# Minibinder mutations against a Desulfuromonas acetexigens nucleotidyltransferase domain

## The starting design

The starting design was a 65-residue minibinder, modelled against a nucleotidyltransferase domain-containing protein from Desulfuromonas acetexigens.

Target sequence: MPSPPARPSKSSLPSKRNGLLRRPRKFSRFSANGSPMKILDRSRPPVSILDFPPDEIRNFLRQKLAAKGVHEAYIFGSFADGTCTPWSDLDLLAVMPSEEPFIERPRAFADLQDLGVPIDLLIYTPEEFAGMQADPTAFWKAFQRRNVRIL

Starting binder sequence: QPRYYLYDAIELRDNYLIIILKDGEEVTFDISQIMGLEFEDGRISVKYIDENGEVQTFYAKKNLQ

A model of the two together, with the target as the first chain:
Amino acid sequence: MPSPPARPSKSSLPSKRNGLLRRPRKFSRFSANGSPMKILDRSRPPVSILDFPPDEIRNFLRQKLAAKGVHEAYIFGSFADGTCTPWSDLDLLAVMPSEEPFIERPRAFADLQDLGVPIDLLIYTPEEFAGMQADPTAFWKAFQRRNVRIL
Amino acid sequence: QPRYYLYDAIELRDNYLIIILKDGEEVTFDISQIMGLEFEDGRISVKYIDENGEVQTFYAKKNLQ
Repeated sequence: MPSPPARPSKSSLPSKRNGLLRRPRKFSRFSANGSPMKILDRSRPPVSILDFPPDEIRNFLRQKLAAKGVHEAYIFGSFADGTCTPWSDLDLLAVMPSEEPFIERPRAFADLQDLGVPIDLLIYTPEEFAGMQADPTAFWKAFQRRNVRIL
Repeated sequence: QPRYYLYDAIELRDNYLIIILKDGEEVTFDISQIMGLEFEDGRISVKYIDENGEVQTFYAKKNLQ
């Protein structure tokens, strides 16, 4: 019996680094959200995006970002696509003036981690953000196609 | 399995993130190509879309003396 000689190429988005230890510093037997006991479920994080109503997530992010003077922000990725799993990050993009180097900008927003869900934050200046629209990358095209503006 | 490069320096020049590896090789990202970024405790990860349209992550950590 001959084997099929070809198979279709596969494309998938990699998950955030599952090979590194998750940092379960805020694990609690009785989470603040009233979730079921987590002791038996080692296949999911102690807190996930799916533990919250979506408007609670948006309101939390909106409040934290606005408190630091952010007036323009978006959620993208699996949250915006409606494809979240328990392991999904919140992918967040903020637009604000900054004199900090690009990689240092998220440091001022460490309190976003108070939600307990991993948050991946990108911060662009208004000039940088406008430039991405003028010369779109593949990421920018995907972002423009599906995002949720929260500010 | 993620592969961790060792870097000596990270530079930002205009709209480019440049990671200078221990062996002198430079890895360069246009910040408009980055779809995910973590930088903590000397570790950096850069999530981007490669030439085949697939999401990839570059991992590196600070080269300590």

Binder residues I10, L12, L37, F39 and I44 gathered around I103, on a target helix. A binder loop made backbone hydrogen bonds from I31 and I34 to target Y124 and from S32 to target T137, while the backbone of binder L37 bonded to target D120. Binder M35 and I49 rested against target F139.

All structures and outcomes here were computed, and none was measured. Each step mutated the current lead, the best binder up to that point.

## Step 1: F39Y and E54D

Binder F39, on strand 4, lay against target I103; E54, on strand 6, had no lasting contact. With both mutations, predicted association was strongly favored over the starting design, and this variant became the lead.

Y39 kept target I103 and added E104, while D54 stayed clear. The binder shifted, and its I49 left target F139. Tyrosine may suit the boundary between nonpolar and charged surface, though neither mutation was tried alone.

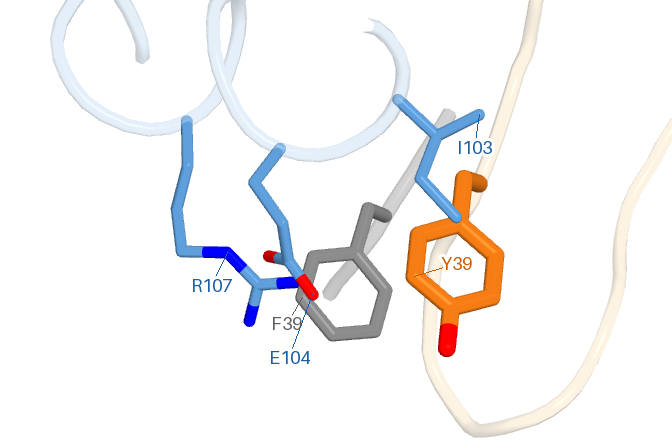
F39Y with target I103, E104 and R107; close-ups show the old side chain gray, the new one orange and target residues blue. Here and below, any dashes link polar atoms that lie close in one sampled model; the text goes by what most predictions agree on, which may be fewer bonds.

## Step 2: E38L and Y59D

Binder E38, on strand 4, had no stable partner, and Y59, on strand 6, touched target S12. According to the model, the pair left binding essentially unaffected, so the lead stayed.

The binder shifted, and neither new residue engaged the target. The tyrosine contact probably contributed little.

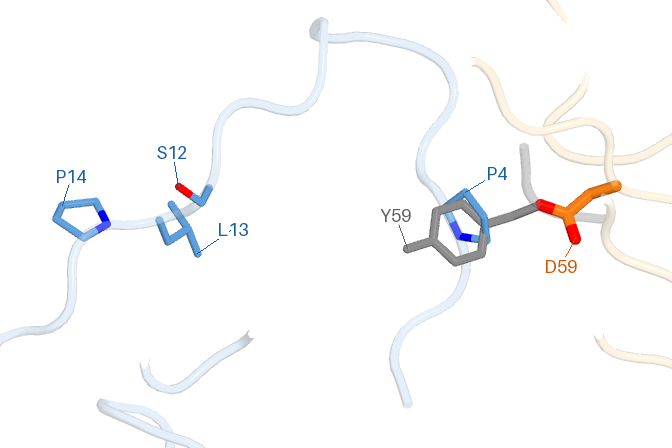
Y59D with target P4, S12, L13 and P14.

## Step 3: L17Y and S32E

Binder L17, on strand 2, met target I103. Loop residue S32 sat against target M132 and bonded through its backbone to target T137. Predicted affinity stood far below that of the current lead, and the pair was dropped.

No reliable placement emerged. Either larger side chain might have crowded a close-fitting site.

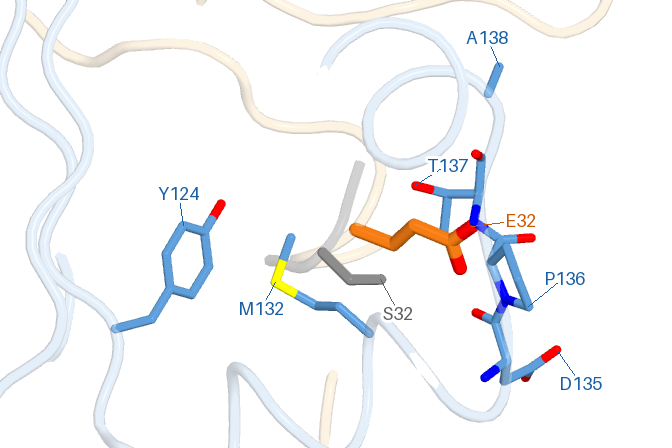
S32E, overlaid on the earlier design's pose, with target Y124, M132 and T137.

## Step 4: E25S and M35D

Binder E25, on strand 3, formed a salt bridge with target R7; M35, on strand 4, leaned on target F139. The computed effect was highly unfavorable for binding, and neither mutation was kept.

The binder's position became uncertain. Putting a carboxylate beside an aromatic face was plausibly costly, but losing the salt bridge could also have mattered.

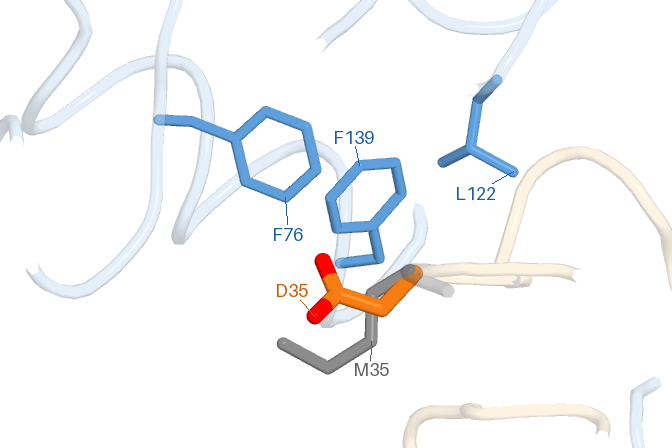
M35D, overlaid on the earlier design's pose, with target F76, L122 and F139.

## Step 5: L37V

Binder L37, on strand 4, nestled against target F102 and I103. Once mutated, the binder was predicted to grip far more loosely than the current lead, so leucine stayed.

The model gave no dependable arrangement. Valine is also hydrophobic, but shorter and branched nearer the backbone, suggesting that this site needed leucine's reach and shape.

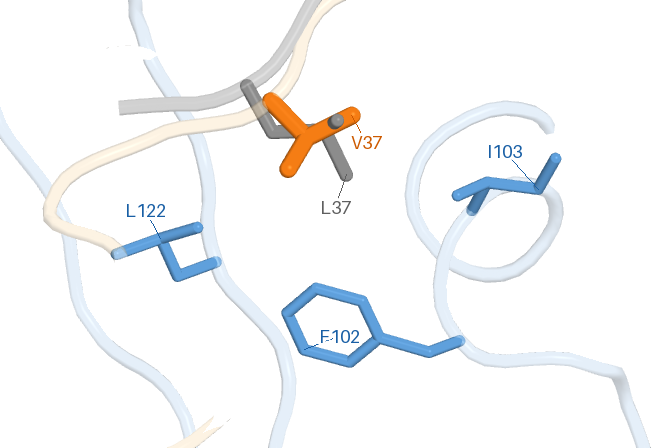
L37V, overlaid on the earlier design's pose, with target F102, I103 and L122.

## Step 6: S32V and R43Y

Binder S32 contacted target M132 and T137, whereas R43, on strand 5, had no persistent contact. For this variant, modelled association was heavily disfavored relative to the current lead, and it was set aside.

It could not be placed reliably. Together with step 3, this hinted that the loop needed a small residue at position 32, although both steps included a second mutation.

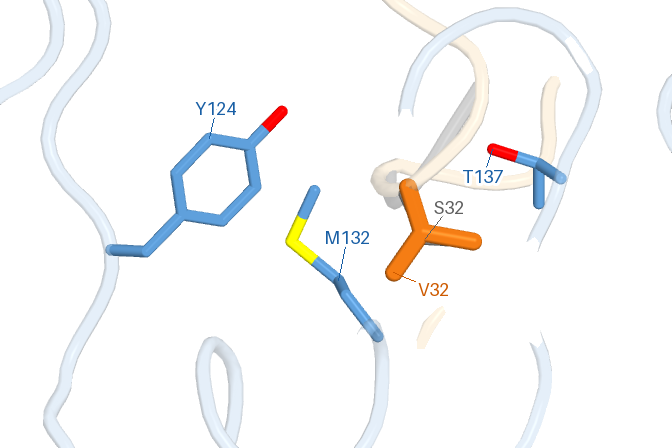
S32V, overlaid on the earlier design's pose, with target Y124, M132 and T137.

## Step 7: L21F

Binder L21, on strand 2, only grazed target R7. In the model, L21F increased binding, and it was carried forward.

The binder shifted, but F21 found no lasting partner on the target. The contacts did not explain the gain.

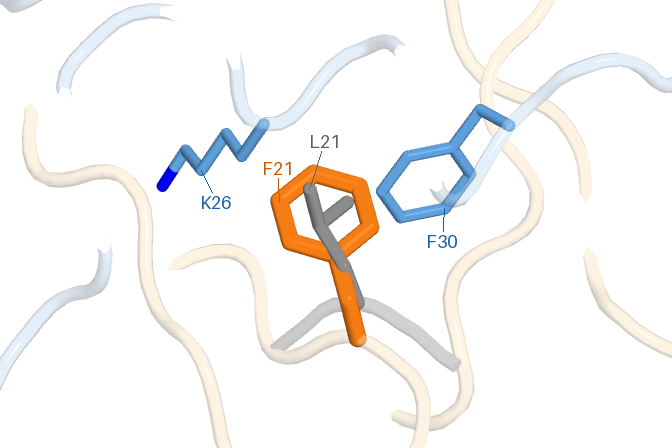
L21F with target K26 and F30, the old binder overlaid on the new pose.

## Step 8: Q33N and K61I

Binder loop residue Q33 brushed target T137 and F139; K61, on strand 6, made no regular contact. Computed affinity fell below that of the current lead, which was retained.

In a different pose, N33 lay against target T137 and hydrogen-bonded to the backbone of target F139. These added contacts did not account for the decline, which may have come from K61I or the repositioning.

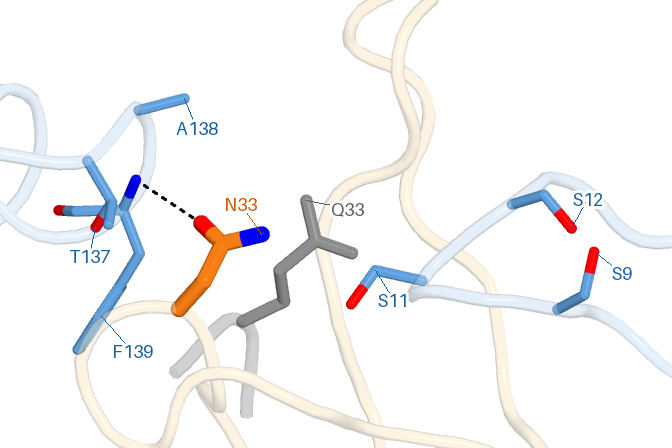
Q33N with target residues including T137, A138 and F139.

## Step 9: M35Q

Binder M35 rested on target F139. The predicted effect of glutamine there was strongly unfavorable for binding, and methionine was kept.

Q35 still touched target F139, and binder I49 regained that ring, but the pose shifted and binder L37 lost its backbone bond to target D120. Glutamine is about methionine's size, so this result, like the pair containing M35D, suggested a need for nonpolar character.

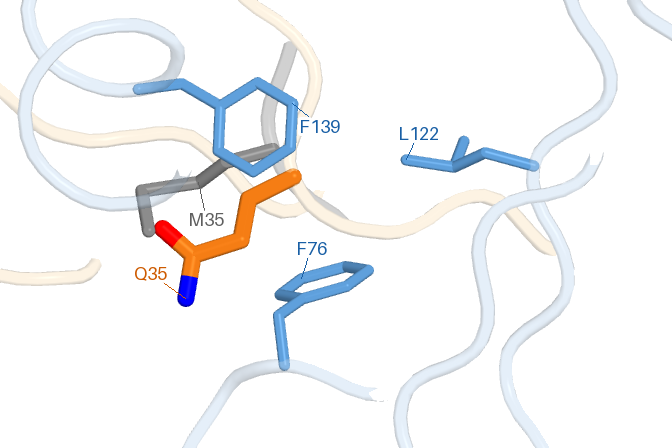
M35Q with target F76, L122 and F139.

## Step 10: I49Y

Binder I49, on strand 5, touched target A138. With tyrosine there, the binder was expected to hold more loosely than the current lead, and the mutation was dropped.

Y49 reached target A138, F139 and A142 as the binder shifted. The wider contact did not explain the loss.

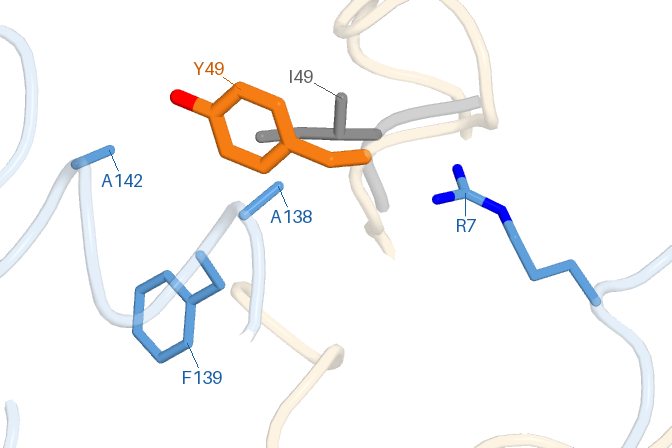
I49Y with target R7, A138, F139 and A142.

## Step 11: L12Q and Q33N

Binder L12, on strand 1, lay against target P101, and Q33 skimmed target T137 and F139. Predicted association for this pair was favored over the current lead, and both mutations were carried forward.

The binder took a different pose. Q12 hydrogen-bonded to the backbone of target F102, and N33 repeated its contacts from step 8. Amides pairing with exposed backbone may have helped, but Q33N had now appeared in both a gain and a loss, and neither mutation was isolated.

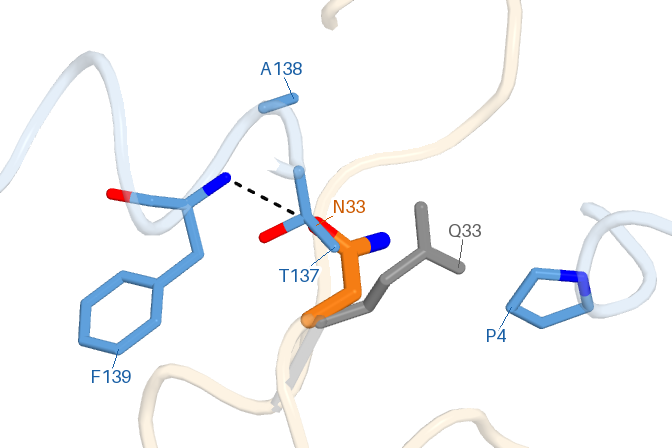
Q33N with target P4, T137, A138 and F139, the old binder overlaid on the new pose.

## Step 12: R3E

Binder R3, in a loop, had no consistent contact. According to the model, reversing its charge left binding about the same, and the lead was unchanged.

The pose shifted and E3 only grazed target N18, suggesting a peripheral position.

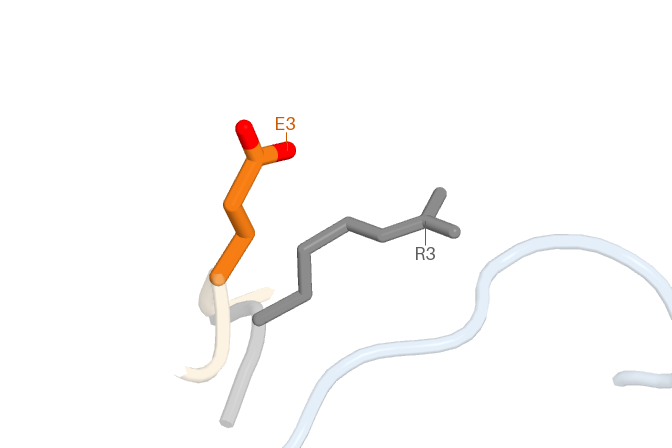
R3E, the old binder overlaid on the new pose, with no target residue near enough to draw.

## Step 13: E25R

In this lead, binder E25 no longer had a stable target partner. Predicted affinity after E25R stood roughly level with that of the current lead, so glutamate remained.

The binder shifted, and R25 lightly touched target M1. Charge here apparently mattered little in this design.

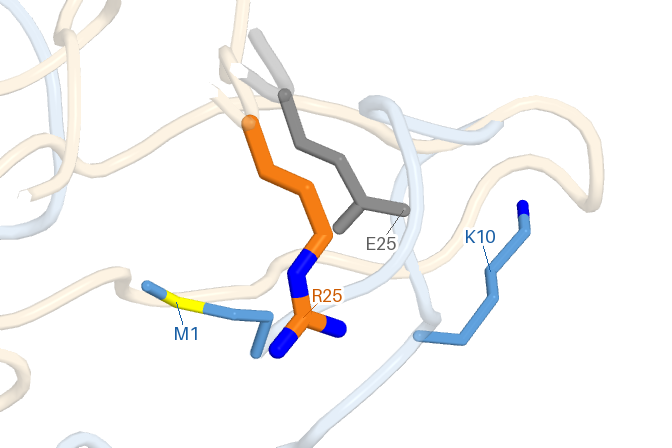
E25R with target M1 and K10.

## Step 14: Y16E and K47R

Neither binder Y16, on strand 2, nor K47, on strand 5, engaged the target steadily. The pair's computed effect was very unfavorable for binding, and it was discarded.

E16 stayed clear, and R47 formed a salt bridge with target D120. However, the binder shifted: its S32 traded the backbone bond to target T137 for one to W140, and its N33 lost target T137 and F139. Disturbing the loop probably outweighed the new bridge.

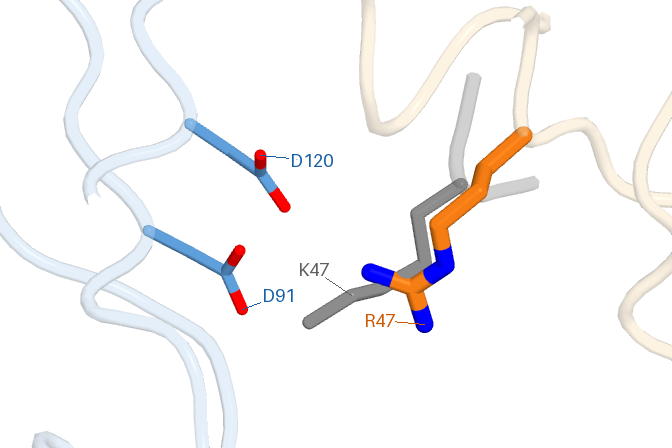
K47R with target D91 and D120.

## Step 15: Y4D and Y5F

Binder Y4, in a loop, had no lasting contact; Y5, on strand 1, lay on target P8. With both mutations, the binder was predicted to grip much more loosely than the current lead, and neither was kept.

D4 remained unengaged, while F5 touched target P8 and L13. The pose shifted, and binder S32 and N33 again lost their bonds to target T137 and F139, a likely source of the penalty.

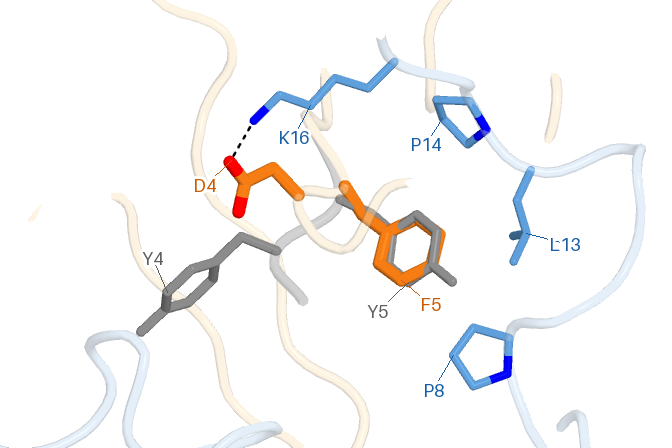
Y5F and Y4D with target P8, L13, P14 and K16, the old binder overlaid on the new pose.

## Step 16: E25R and I49Y

Binder E25 lacked a steady partner, and I49 now contacted both target A138 and F139. Modelled association with these mutations was on par with the current lead, which stayed.

The binder shifted, R25 remained free, and Y49 kept isoleucine's partners. Compared with step 10, this suggested that tyrosine's cost depended on the surrounding sequence or pose.

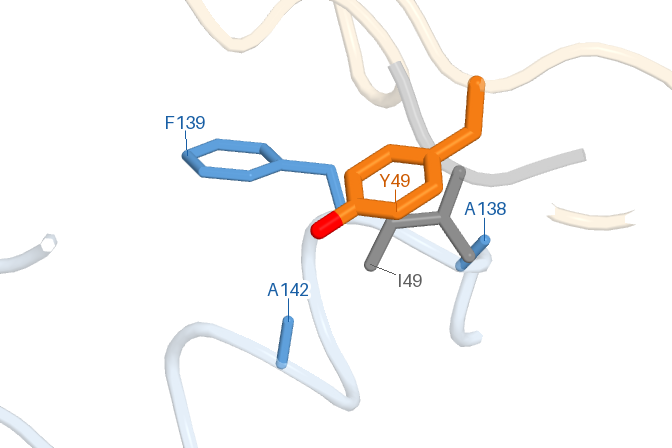
I49Y with target A138, F139 and A142.

## The final design

The best design came from step 11 and carried L12Q, L21F, Q33N, F39Y and E54D. Its predicted binding was far better than the start's, and its interface was modelled with confidence.

Final binder sequence: QPRYYLYDAIEQRDNYLIIIFKDGEEVTFDISNIMGLEYEDGRISVKYIDENGDVQTFYAKKNLQ

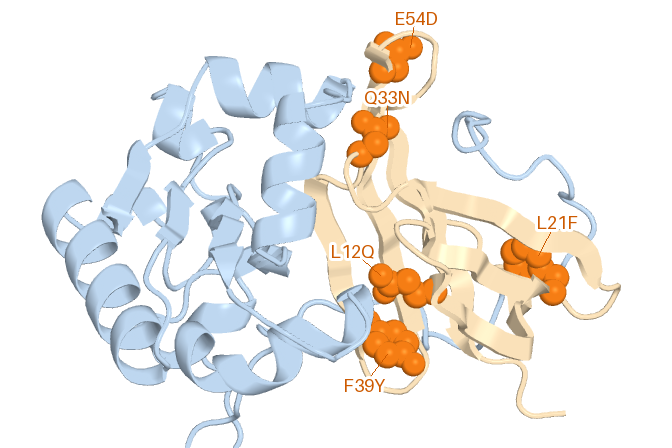
The final complex, with the target pale blue, the binder pale orange and the mutated side chains as orange spheres.

## What this target wants

The predictions favored hydrophobic cover for target F102 and I103, supplied by binder I10, L17, I31, I34 and L37, with Y39 extending to target E104. The clearest preferences were leucine at binder position 37 and nonpolar methionine at 35, which shared target F139 with binder I49.

They also favored hydrogen bonds from the binder's 31–34 loop to target Y124, T137 and F139, and from its L37 backbone to target D120. Support for a small serine at binder position 32, amides at 12 and 33, and tyrosine at 39 came only from paired mutations. Binder F21 helped without an evident contact.

The predictions argued against shortening binder L37, making position 35 polar and, less certainly, enlarging 32 or 49. Added contacts elsewhere did not compensate when the loop lost its bonds to target T137 and F139.